Researcher: The target is the molybdopterin synthase sulfur carrier subunit from Actinomycetes, with this sequence: MKTVQTTETAVVTLTVRYFAAAKAAAGTAEEQLEVPAGATIDEALAAARSRHDTEFARVLERCSFLLDEVAVRDKSQVVHEGATLDVLPPFAGG

The starting antibody Fv, numbered sequentially along each chain, is: VH: QVQLQQSDAELVKPGASVKISCKASGYTLTDYWIHWAKQKPEQGLEWIGYIDSLNGEAKYNEKFKGKATLTADKSSSTAYMQLNSLTSEDSAVYFCKREDSEHWGQGTTLTVSS VL: DIQMTQSPASLSVSVGETVTITCRASENIYRGLAWYQQKQGKSPQLLVYAASRLADGVPSRFSGSGSGTQYSLKINSLQSEDFGSYYCQHEYDAPYTFGGGTRLEIK

Predicted starting complex, target first:
Amino acid sequence: MKTVQTTETAVVTLTVRYFAAAKAAAGTAEEQLEVPAGATIDEALAAARSRHDTEFARVLERCSFLLDEVAVRDKSQVVHEGATLDVLPPFAGG
Amino acid sequence: QVQLQQSDAELVKPGASVKISCKASGYTLTDYWIHWAKQKPEQGLEWIGYIDSLNGEAKYNEKFKGKATLTADKSSSTAYMQLNSLTSEDSAVYFCKREDSEHWGQGTTLTVSS
Amino acid sequence: DIQMTQSPASLSVSVGETVTITCRASENIYRGLAWYQQKQGKSPQLLVYAASRLADGVPSRFSGSGSGTQYSLKINSLQSEDFGSYYCQHEYDAPYTFGGGTRLEIK
């Protein structure tokens, strides 16, 4: 029996899809991300930032997001396996 | 209060150039990209391009490459569009807008007439 | 370039009617679509973003829907202030093209 570590960190995989300025900055229409199980949208966005340059990070700061086609109001929401996170231009209603 | 104030209407001769300004107030210009659009009554709206107001990089609709040049001046909080080698096809109303689409300039009417 | 085909080009209707305006994209735009209202002599104003999200302050009688290449703007119980022109625009990939517009006129 192996007990080299007492906790295993499972991962979940999500698809991030980029639009407009985010697509230009990312250099791709979409990508797969692996994050620890229990990761939040904020943590998934941090993982996306770490794979890209400073320009992408600046663009991402002002984007709007959908998780599985539902507007993200709270980035502390946990991402689930197979989720799709859409990264949209900053559309503001005020 | 966020506002994009565009320069006044222009009446110019063919072959001239014009520079339309879009002055931002009520927010920091470098926080958002500025897009530009052209509107002719019979042709509707056309996207010209955007300027990243922080780093000065612009992206253009291929149709407007060589016709339009987008710049931004951080110190005056103003974005600019220069239109070159004007013809009657360039007569239109031109708008700037913030990339979130919530704020548009009031429009600048350009008339190119012999 | 992604083309946006908007219909109808014009529509004459009465206050209280329900109106549907459509936009077809030449390829999938993944709900990266905005709707604008423009009054005569004014700049466009955002109504809907991300295909179905109302911009702040927009009355609930407006709704957007669609996915893939097919999108619609619906105005329930039309009010007198709703007359004007309407445009869609995709913001998926440059150039961010507009639909040809729909002029909504009082009957």
């Amino acid at each position: 029996m192996k007990t080299v570590q007492t906790t295993e960190t499972a991962v979940v995989t999500l698809t991030v899809r980029y639009f407009a300025a985010a697509k230009a900055a990312a250099g791709t229409a979409e990508e797969q991300l692996e994050v620890p199980a229990g990761a939040t949208i904020d943590e998934a966005l941090a993982a996306a930032r770490s794979r890209h340059d400073t320009e992408f990070a600046r663009v991402l700061e002002r984007c709007s997001f959908l998780l599985d086609e539902v507007a993200v109001r709270d980035k502390s929401q946990v991402v689930h396996e197979g989720a799709t996170l859409d990264v949209l231009p900053p559309f503001a209603g005020g | 209060q966020v506002q994009l104030q565009q320069s006044d209407a222009e009446l110019v001769k063919p072959g001239a150039s014009v520079k339309i300004s879009c002055k931002a107030s009520g927010y920091t210009l470098t926080d958002y990209w500025i897009h530009w659009a052209k509107q002719k009554p019979e042709q509707g709206l056309e996207w010209i391009g955007y300027i990243d107001s922080l780093n000065g990089e612009a992206k253009y609709n291929e149709k407007f490459k060589g016709k339009a040049t987008l710049t931004a001046d951080k110190s005056s909080s103003t974005a600019y569009m220069q239109l070159n080698s004007l013809t009657s096809e360039d007569s239109a109303v031109y708008f700037c807008k913030r990339e979130d689409s919530e704020h548009w300039g009031q429009g600048t009417t350009l008339t190119v007439s012999s | 370039d992604i083309q946006m085909t908007q219909s109808p080009a014009s529509l004459s209707v009465s206050v209280g009617e329900t109106v549907t305006i459509t936009c077809r994209a030449s390829e999938n735009i993944y709900r990266g679509l905005a709707w604008y209202q423009q009054k005569q002599g004014k700049s466009p104003q955002l109504l809907v973003y991300a295909a179905s999200r109302l911009a702040d302050g927009v009355p609930s009688r407006f709704s957007g829907s669609g996915s893939g290449t097919q999108y619609s703007l619906k105005i329930n119980s039309l009010q007198s202030e709703d007359f004007g022109s309407y445009y869609c625009q995709h913001e998926y990939d440059a150039p961010y093209t507009f639909g040809g517009g729909t002029r909504l006129e009082i009957k």

Modeller: All structures here are computed rather than measured, as is every judgment of whether a mutation raises, lowers or preserves binding.

Researcher: Light-chain Tyr30, in CDR-L1, rests against the target's Arg17 and Phe19. Is the Y30D mutant predicted to improve on the starting design?

Modeller: No, it's a large step backward in the prediction, and the starting design remains the baseline. The mutant has no reliable modelled pose, so its contacts are unknown. Aspartate might seem a natural partner for arginine, but it probably cannot replace a broad ring lying against both Arg17 and Phe19.

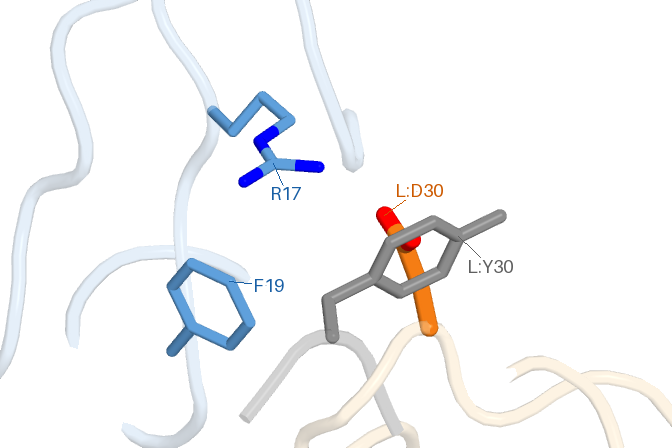
Light-chain Y30D beside target Arg17 and Phe19, with the old side chain gray, the new one orange and target residues blue. The close-ups each come from a single predicted structure, whose polar contacts are dashed; the description keeps to bonds found in a majority of the models.

Researcher: Light-chain Arg31 forms salt bridges with the target's Glu69 and Asp86, and sits near the like-charged Arg17. Is R31T likely to strengthen binding?

Modeller: No, it's probably neutral, so Arg31 stays. Threonine only grazes target Leu66 and Glu69. Losing the salt bridges may be offset by relieving the repulsion from Arg17.

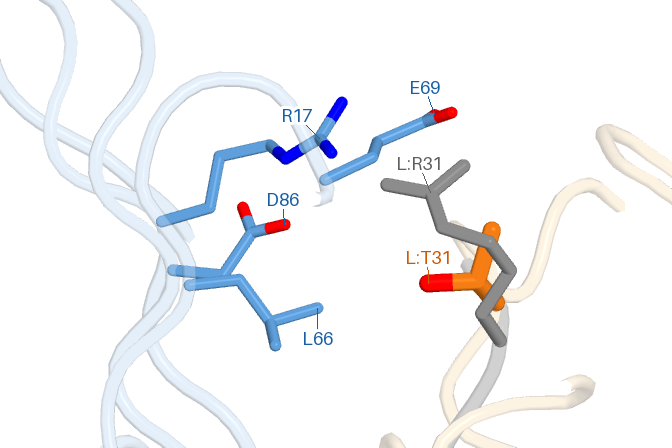
Light-chain R31T with target Arg17, Leu66, Glu69 and Asp86.

Researcher: In CDR-L2, light-chain Arg53 hydrogen-bonds to the backbone of target Glu69 and leans on Ala71. Is the R53F mutant expected to be a stronger binder?

Modeller: Yes, it's predicted to be stronger, and it becomes the baseline. Phenylalanine gives up the hydrogen bond, keeps the Ala71 contact and reaches target Leu66. Both partners are nonpolar, so covering them with a hydrophobic ring is plausibly worth more than the lost bond.

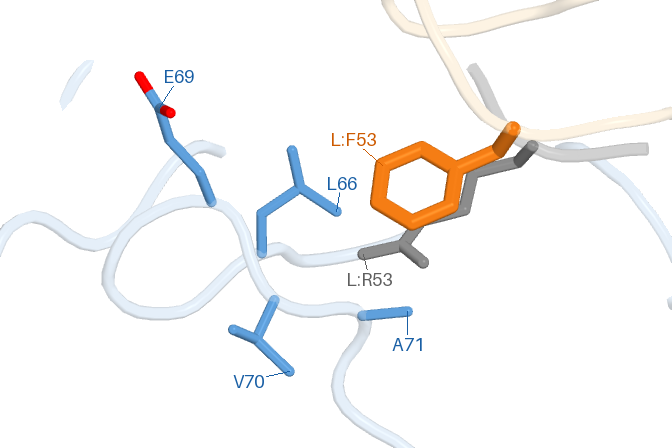
Light-chain R53F with target Leu66, Glu69, Val70 and Ala71.

Researcher: Heavy-chain Leu54, in CDR-H2, lies against target Arg58, while heavy-chain Glu102, in CDR-H3, just brushes target Ala92. Is L54Y+E102I a predicted improvement over the baseline?

Modeller: Yes, a large one, and both mutations are carried forward. Tyr54 still lies against Arg58, and Ile102 makes light contact with target Phe91. An aromatic ring can pair well with arginine, and isoleucine may suit the nonpolar Phe91 and Ala92 better than a charge does. The contacts change little, though, and neither mutation can be credited alone.

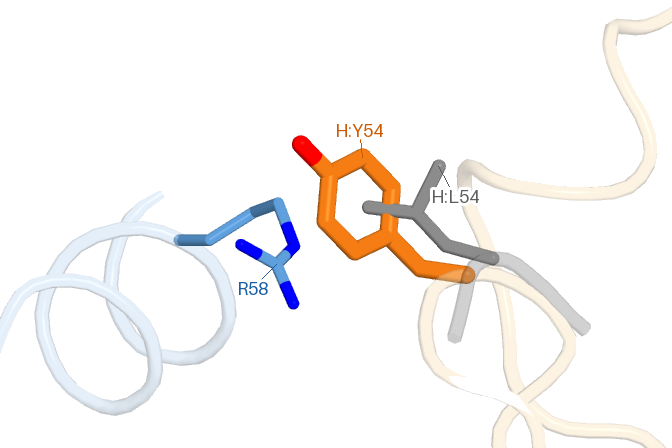
Heavy-chain L54Y with target Arg58.

Researcher: In this baseline, heavy-chain Trp33 of CDR-H1 sits against Ala21 and Ala24 on a target helix. Is W33L likely to strengthen binding?

Modeller: Yes, likely, and this mutant is the new baseline. Leucine only skims target Ala21 and Arg62. Elsewhere, heavy-chain Tyr32 loses contact with Arg62, and light-chain Glu91 with target Phe91. These losses don't explain a gain, though a less bulky side chain might let the surfaces settle together more easily.

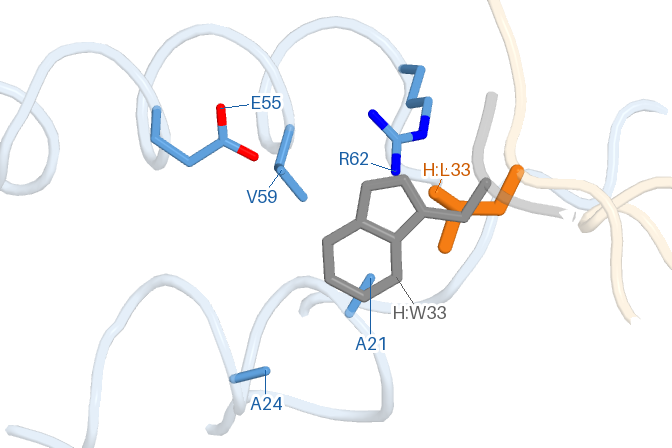
Heavy-chain W33L with target Ala21, Ala24, Glu55, Val59 and Arg62.

Researcher: Light-chain Tyr49 is a framework residue that meets target Phe91. Is the Y49P mutant predicted to bind more strongly?

Modeller: No, it's predicted to bind about as well, and Tyr49 is kept. Proline also meets Phe91, and the neighbouring light-chain Ala50 now joins in. This suggests that Phe91 can be covered by small nonpolar groups as well as by an aromatic ring.

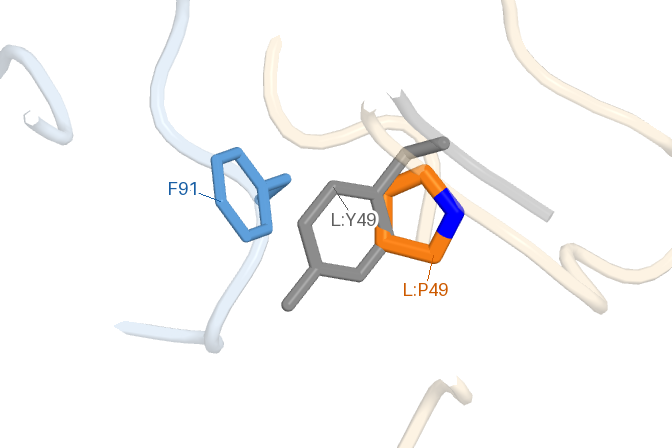
Light-chain Y49P with target Phe91.

Researcher: Heavy-chain Asp52, in CDR-H2, makes a salt bridge with target Arg58, close to the like-charged Glu55. Does the D52E mutant improve on the baseline in the prediction?

Modeller: No, it's a big step backward, so Asp52 stays. Glutamate has the same modelled salt bridge and the same acidic neighbour, so the contacts don't account for the drop. Perhaps the extra methylene makes it harder to reach Arg58 comfortably while keeping away from Glu55.

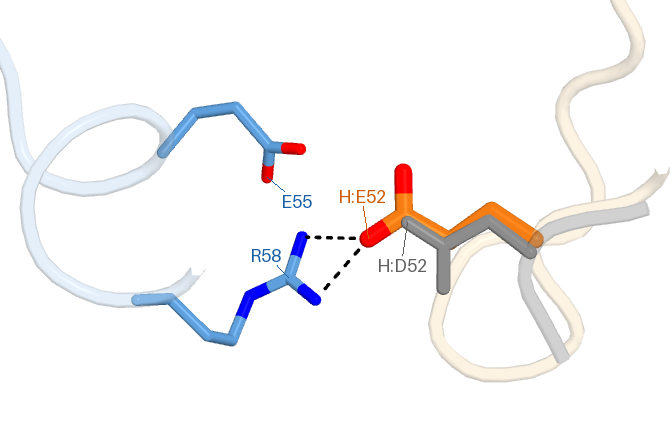
Heavy-chain D52E with target Glu55 and Arg58.

Researcher: In CDR-L3, light-chain Tyr96 presses against target Ala20. Is Y96F likely to strengthen binding?

Modeller: No, it's probably neutral, and the baseline is unchanged. Phenylalanine meets Ala20 just as tyrosine does. The ring seems to supply the contact with this small nonpolar residue, with the hydroxyl adding little.

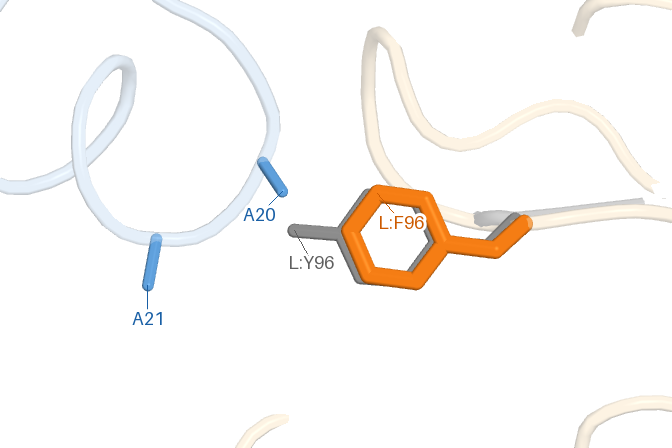
Light-chain Y96F with target Ala20 and Ala21.

Researcher: Light-chain Glu91, in the same loop, has a backbone-to-backbone hydrogen bond with target Ala20. Is the E91M mutant expected to be a stronger binder?

Modeller: No, it's expected to bind about as well, and it isn't adopted. Methionine preserves the backbone bond and adds contact with target Pro89. The negative charge appears dispensable here, but the added nonpolar contact brings no evident benefit.

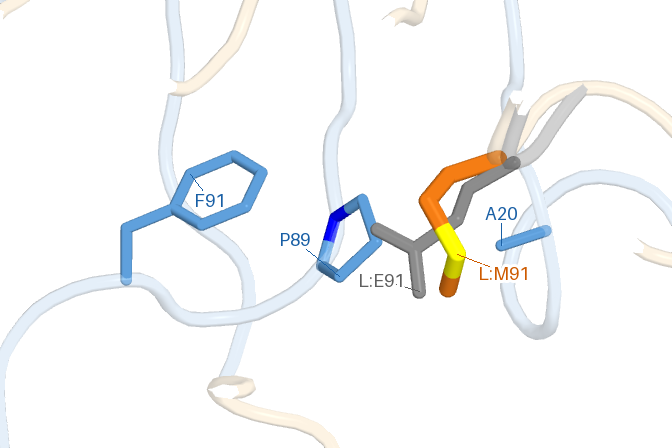
Light-chain E91M with target Ala20, Pro89 and Phe91.

Researcher: Take those two light-chain residues together, Glu91 bonded to the backbone of target Ala20 and Tyr96 resting against it. Is E91F+Y96F a predicted improvement?

Modeller: No, it comes out on par, so neither mutation is kept. The new light-chain Phe91 holds the backbone bond and reaches target Phe19 and Pro89, while Phe96 stays on Ala20. Heavy-chain Leu33 also settles against target Arg62. There seems to be room for a ring at position 91, but more contact need not mean better predicted binding.

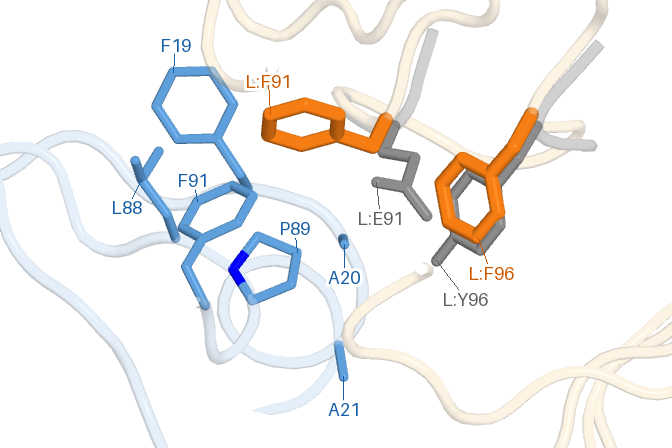
Light-chain E91F+Y96F with target Phe19, Ala20, Ala21, Leu88, Pro89 and Phe91.

Researcher: Light-chain Asp93 lies along target Lys23 and forms a salt bridge with it. Is D93S likely to strengthen binding?

Modeller: No, it's probably neutral, and Asp93 remains. Serine loses the salt bridge and hardly reaches Lys23. The charge pair may be worth little overall, as often happens when water can solvate both partners instead.

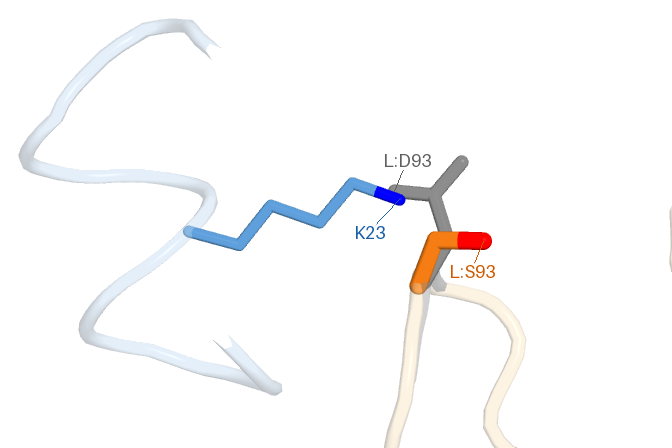
Light-chain D93S with target Lys23.

Researcher: Back in CDR-L1, light-chain Tyr30 covers target Arg17 and Phe19, and light-chain Gly32 has a faint contact with Phe19. Is the Y30N+G32A mutant predicted to be a stronger binder?

Modeller: No, it's predicted to be much weaker, and the baseline stands. Asn30 still touches both target residues, and Ala32 meets Phe19 more fully than glycine does. Losing the tyrosine ring would fit the Y30D result, but the added methyl group could also crowd Phe19. This pair cannot separate the two explanations.

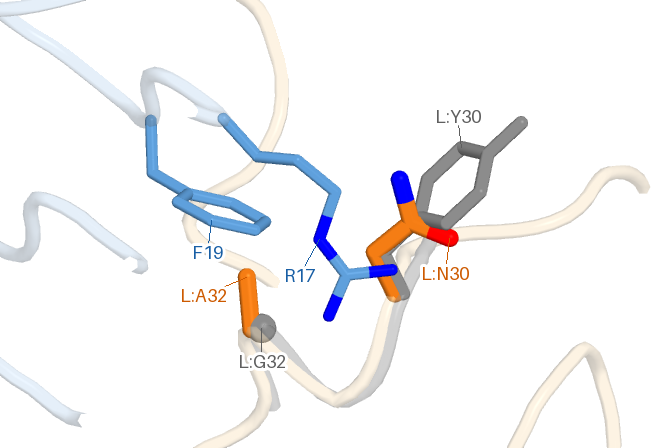
Light-chain Y30N+G32A with target Arg17 and Phe19.

Researcher: Heavy-chain Tyr54, introduced earlier, lies against target Arg58. Does Y54H improve on the baseline in the prediction?

Modeller: No, it's on par, so Tyr54 stays. Histidine keeps the Arg58 contact, and heavy-chain Tyr32 regains its contact with target Arg62. A smaller, more polar ring apparently serves just as well.

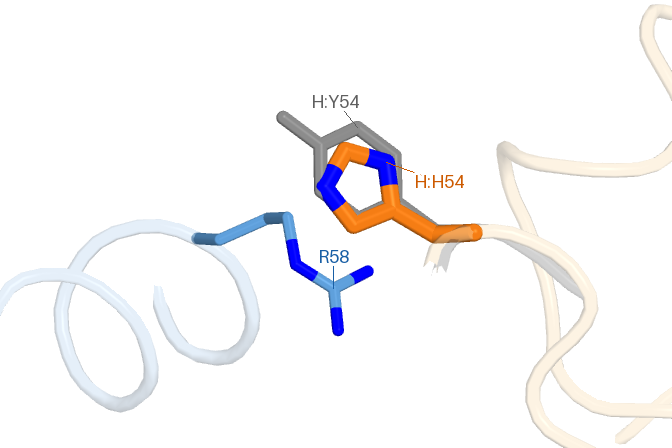
Heavy-chain Y54H with target Arg58.

Researcher: At that same contact between heavy-chain Tyr54 and target Arg58, is Y54E likely to strengthen binding?

Modeller: No, it's probably neutral, and tyrosine is again retained. Glutamate lies against Arg58 without forming a modelled salt bridge. Since tyrosine, histidine and glutamate fare alike, the position doesn't seem to need a ring. That hints that heavy-chain E102I mattered in the earlier double mutant, although it never appears alone.

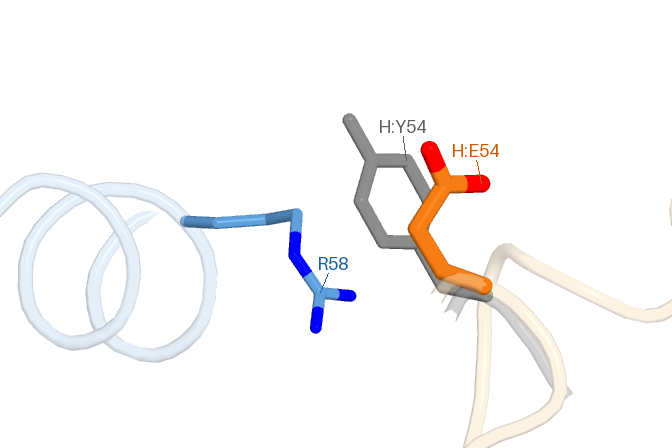
Heavy-chain Y54E with target Arg58.

Researcher: Heavy-chain Asp100, in CDR-H3, lightly touches target Pro90 and Phe91. Light-chain Tyr92, in CDR-L3, rests on target Phe19 and Lys23 and has a backbone-to-backbone hydrogen bond with Ala20. Is heavy-chain D100Y+light-chain Y92I expected to give a stronger binder?

Modeller: No, the prediction is far weaker, and both mutations are dropped. No dependable pose emerges, so I can't describe new contacts. A tyrosine at 100 might crowd the target loop around Pro90, or a branched isoleucine at 92 might fail to span Phe19 and Lys23. Either or both could be responsible.

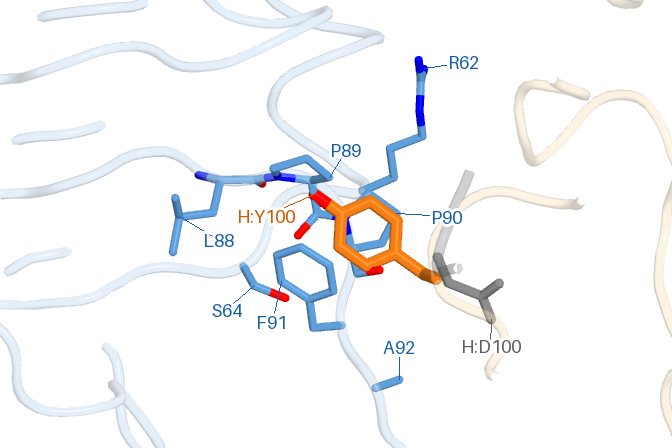
Heavy-chain D100Y, overlaid on the baseline's pose, with target Arg62, Ser64, Leu88, Pro89, Pro90, Phe91 and Ala92.

Researcher: Light-chain Glu91 still makes its backbone hydrogen bond with target Ala20. Is the E91S mutant a predicted improvement over the baseline?

Modeller: No, it's predicted to be a major step backward, so Glu91 stays. Serine keeps the backbone bond, so that contact doesn't explain the loss. Glutamate, methionine and phenylalanine, the last alongside Y96F, are all tolerated and all larger than serine. The position may need enough bulk to fill space or support the loop.

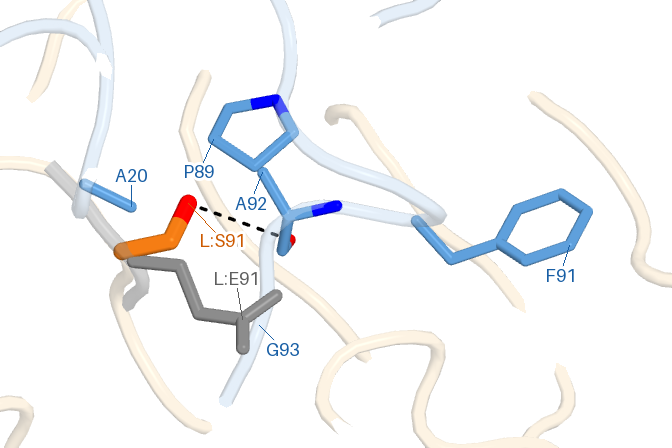
Light-chain E91S with target Ala20, Pro89, Phe91, Ala92 and Gly93.

Researcher: Which design comes out best overall?

Modeller: The one carrying light-chain R53F and heavy-chain W33L+L54Y+E102I. It is predicted to bind far better than the starting design, with a confidently modelled interface. Its sequence is: VH: QVQLQQSDAELVKPGASVKISCKASGYTLTDYLIHWAKQKPEQGLEWIGYIDSYNGEAKYNEKFKGKATLTADKSSSTAYMQLNSLTSEDSAVYFCKREDSIHWGQGTTLTVSS VL: DIQMTQSPASLSVSVGETVTITCRASENIYRGLAWYQQKQGKSPQLLVYAASFLADGVPSRFSGSGSGTQYSLKINSLQSEDFGSYYCQHEYDAPYTFGGGTRLEIK

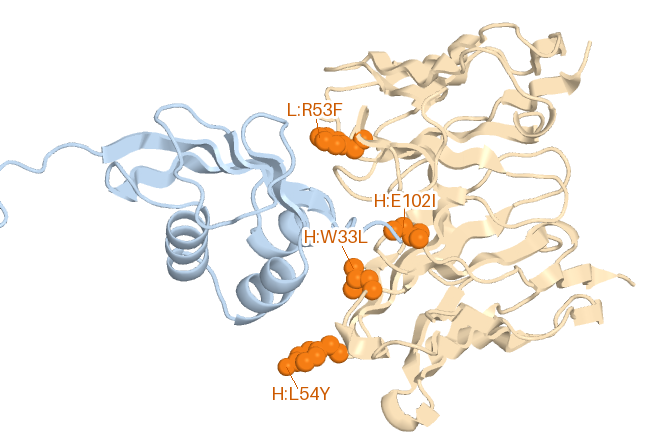
The whole final complex, with the target pale blue, the binder pale orange and side chains that differ from the start shown as orange spheres.

Researcher: What does this target want from a binder?

Modeller: Around target Arg17, Phe19, Ala20 and Lys23, the predictions favor keeping light-chain Tyr30 and probably Tyr92, whose replacement comes only in a double mutant. Light-chain residues 91 and 92 hold Ala20 through their backbones. Position 91 seems to need a medium or large side chain, and either tyrosine or phenylalanine suits position 96.

On the nonpolar surfaces, they favor phenylalanine at light-chain 53, against target Leu66 and Ala71. Isoleucine at heavy-chain 102, which ends up against target Ala92, belongs to a favorable pair. Tyrosine or proline at light-chain 49 can cover target Phe91, and leucine is preferred to tryptophan at heavy-chain 33.

At target Arg58, they favor the short Asp52 on the heavy chain, while position 54 is permissive. Heavy-chain Glu99 forms a salt bridge with target Arg62, and both it and heavy-chain Tyr32 contact Pro90, but neither is varied here. The salt bridges from light-chain Arg31 and Asp93 appear optional.

The predictions argue against small polar residues at light-chain 30, serine at light-chain 91, a longer acid at heavy-chain 52, and the pairing of heavy-chain D100Y with light-chain Y92I.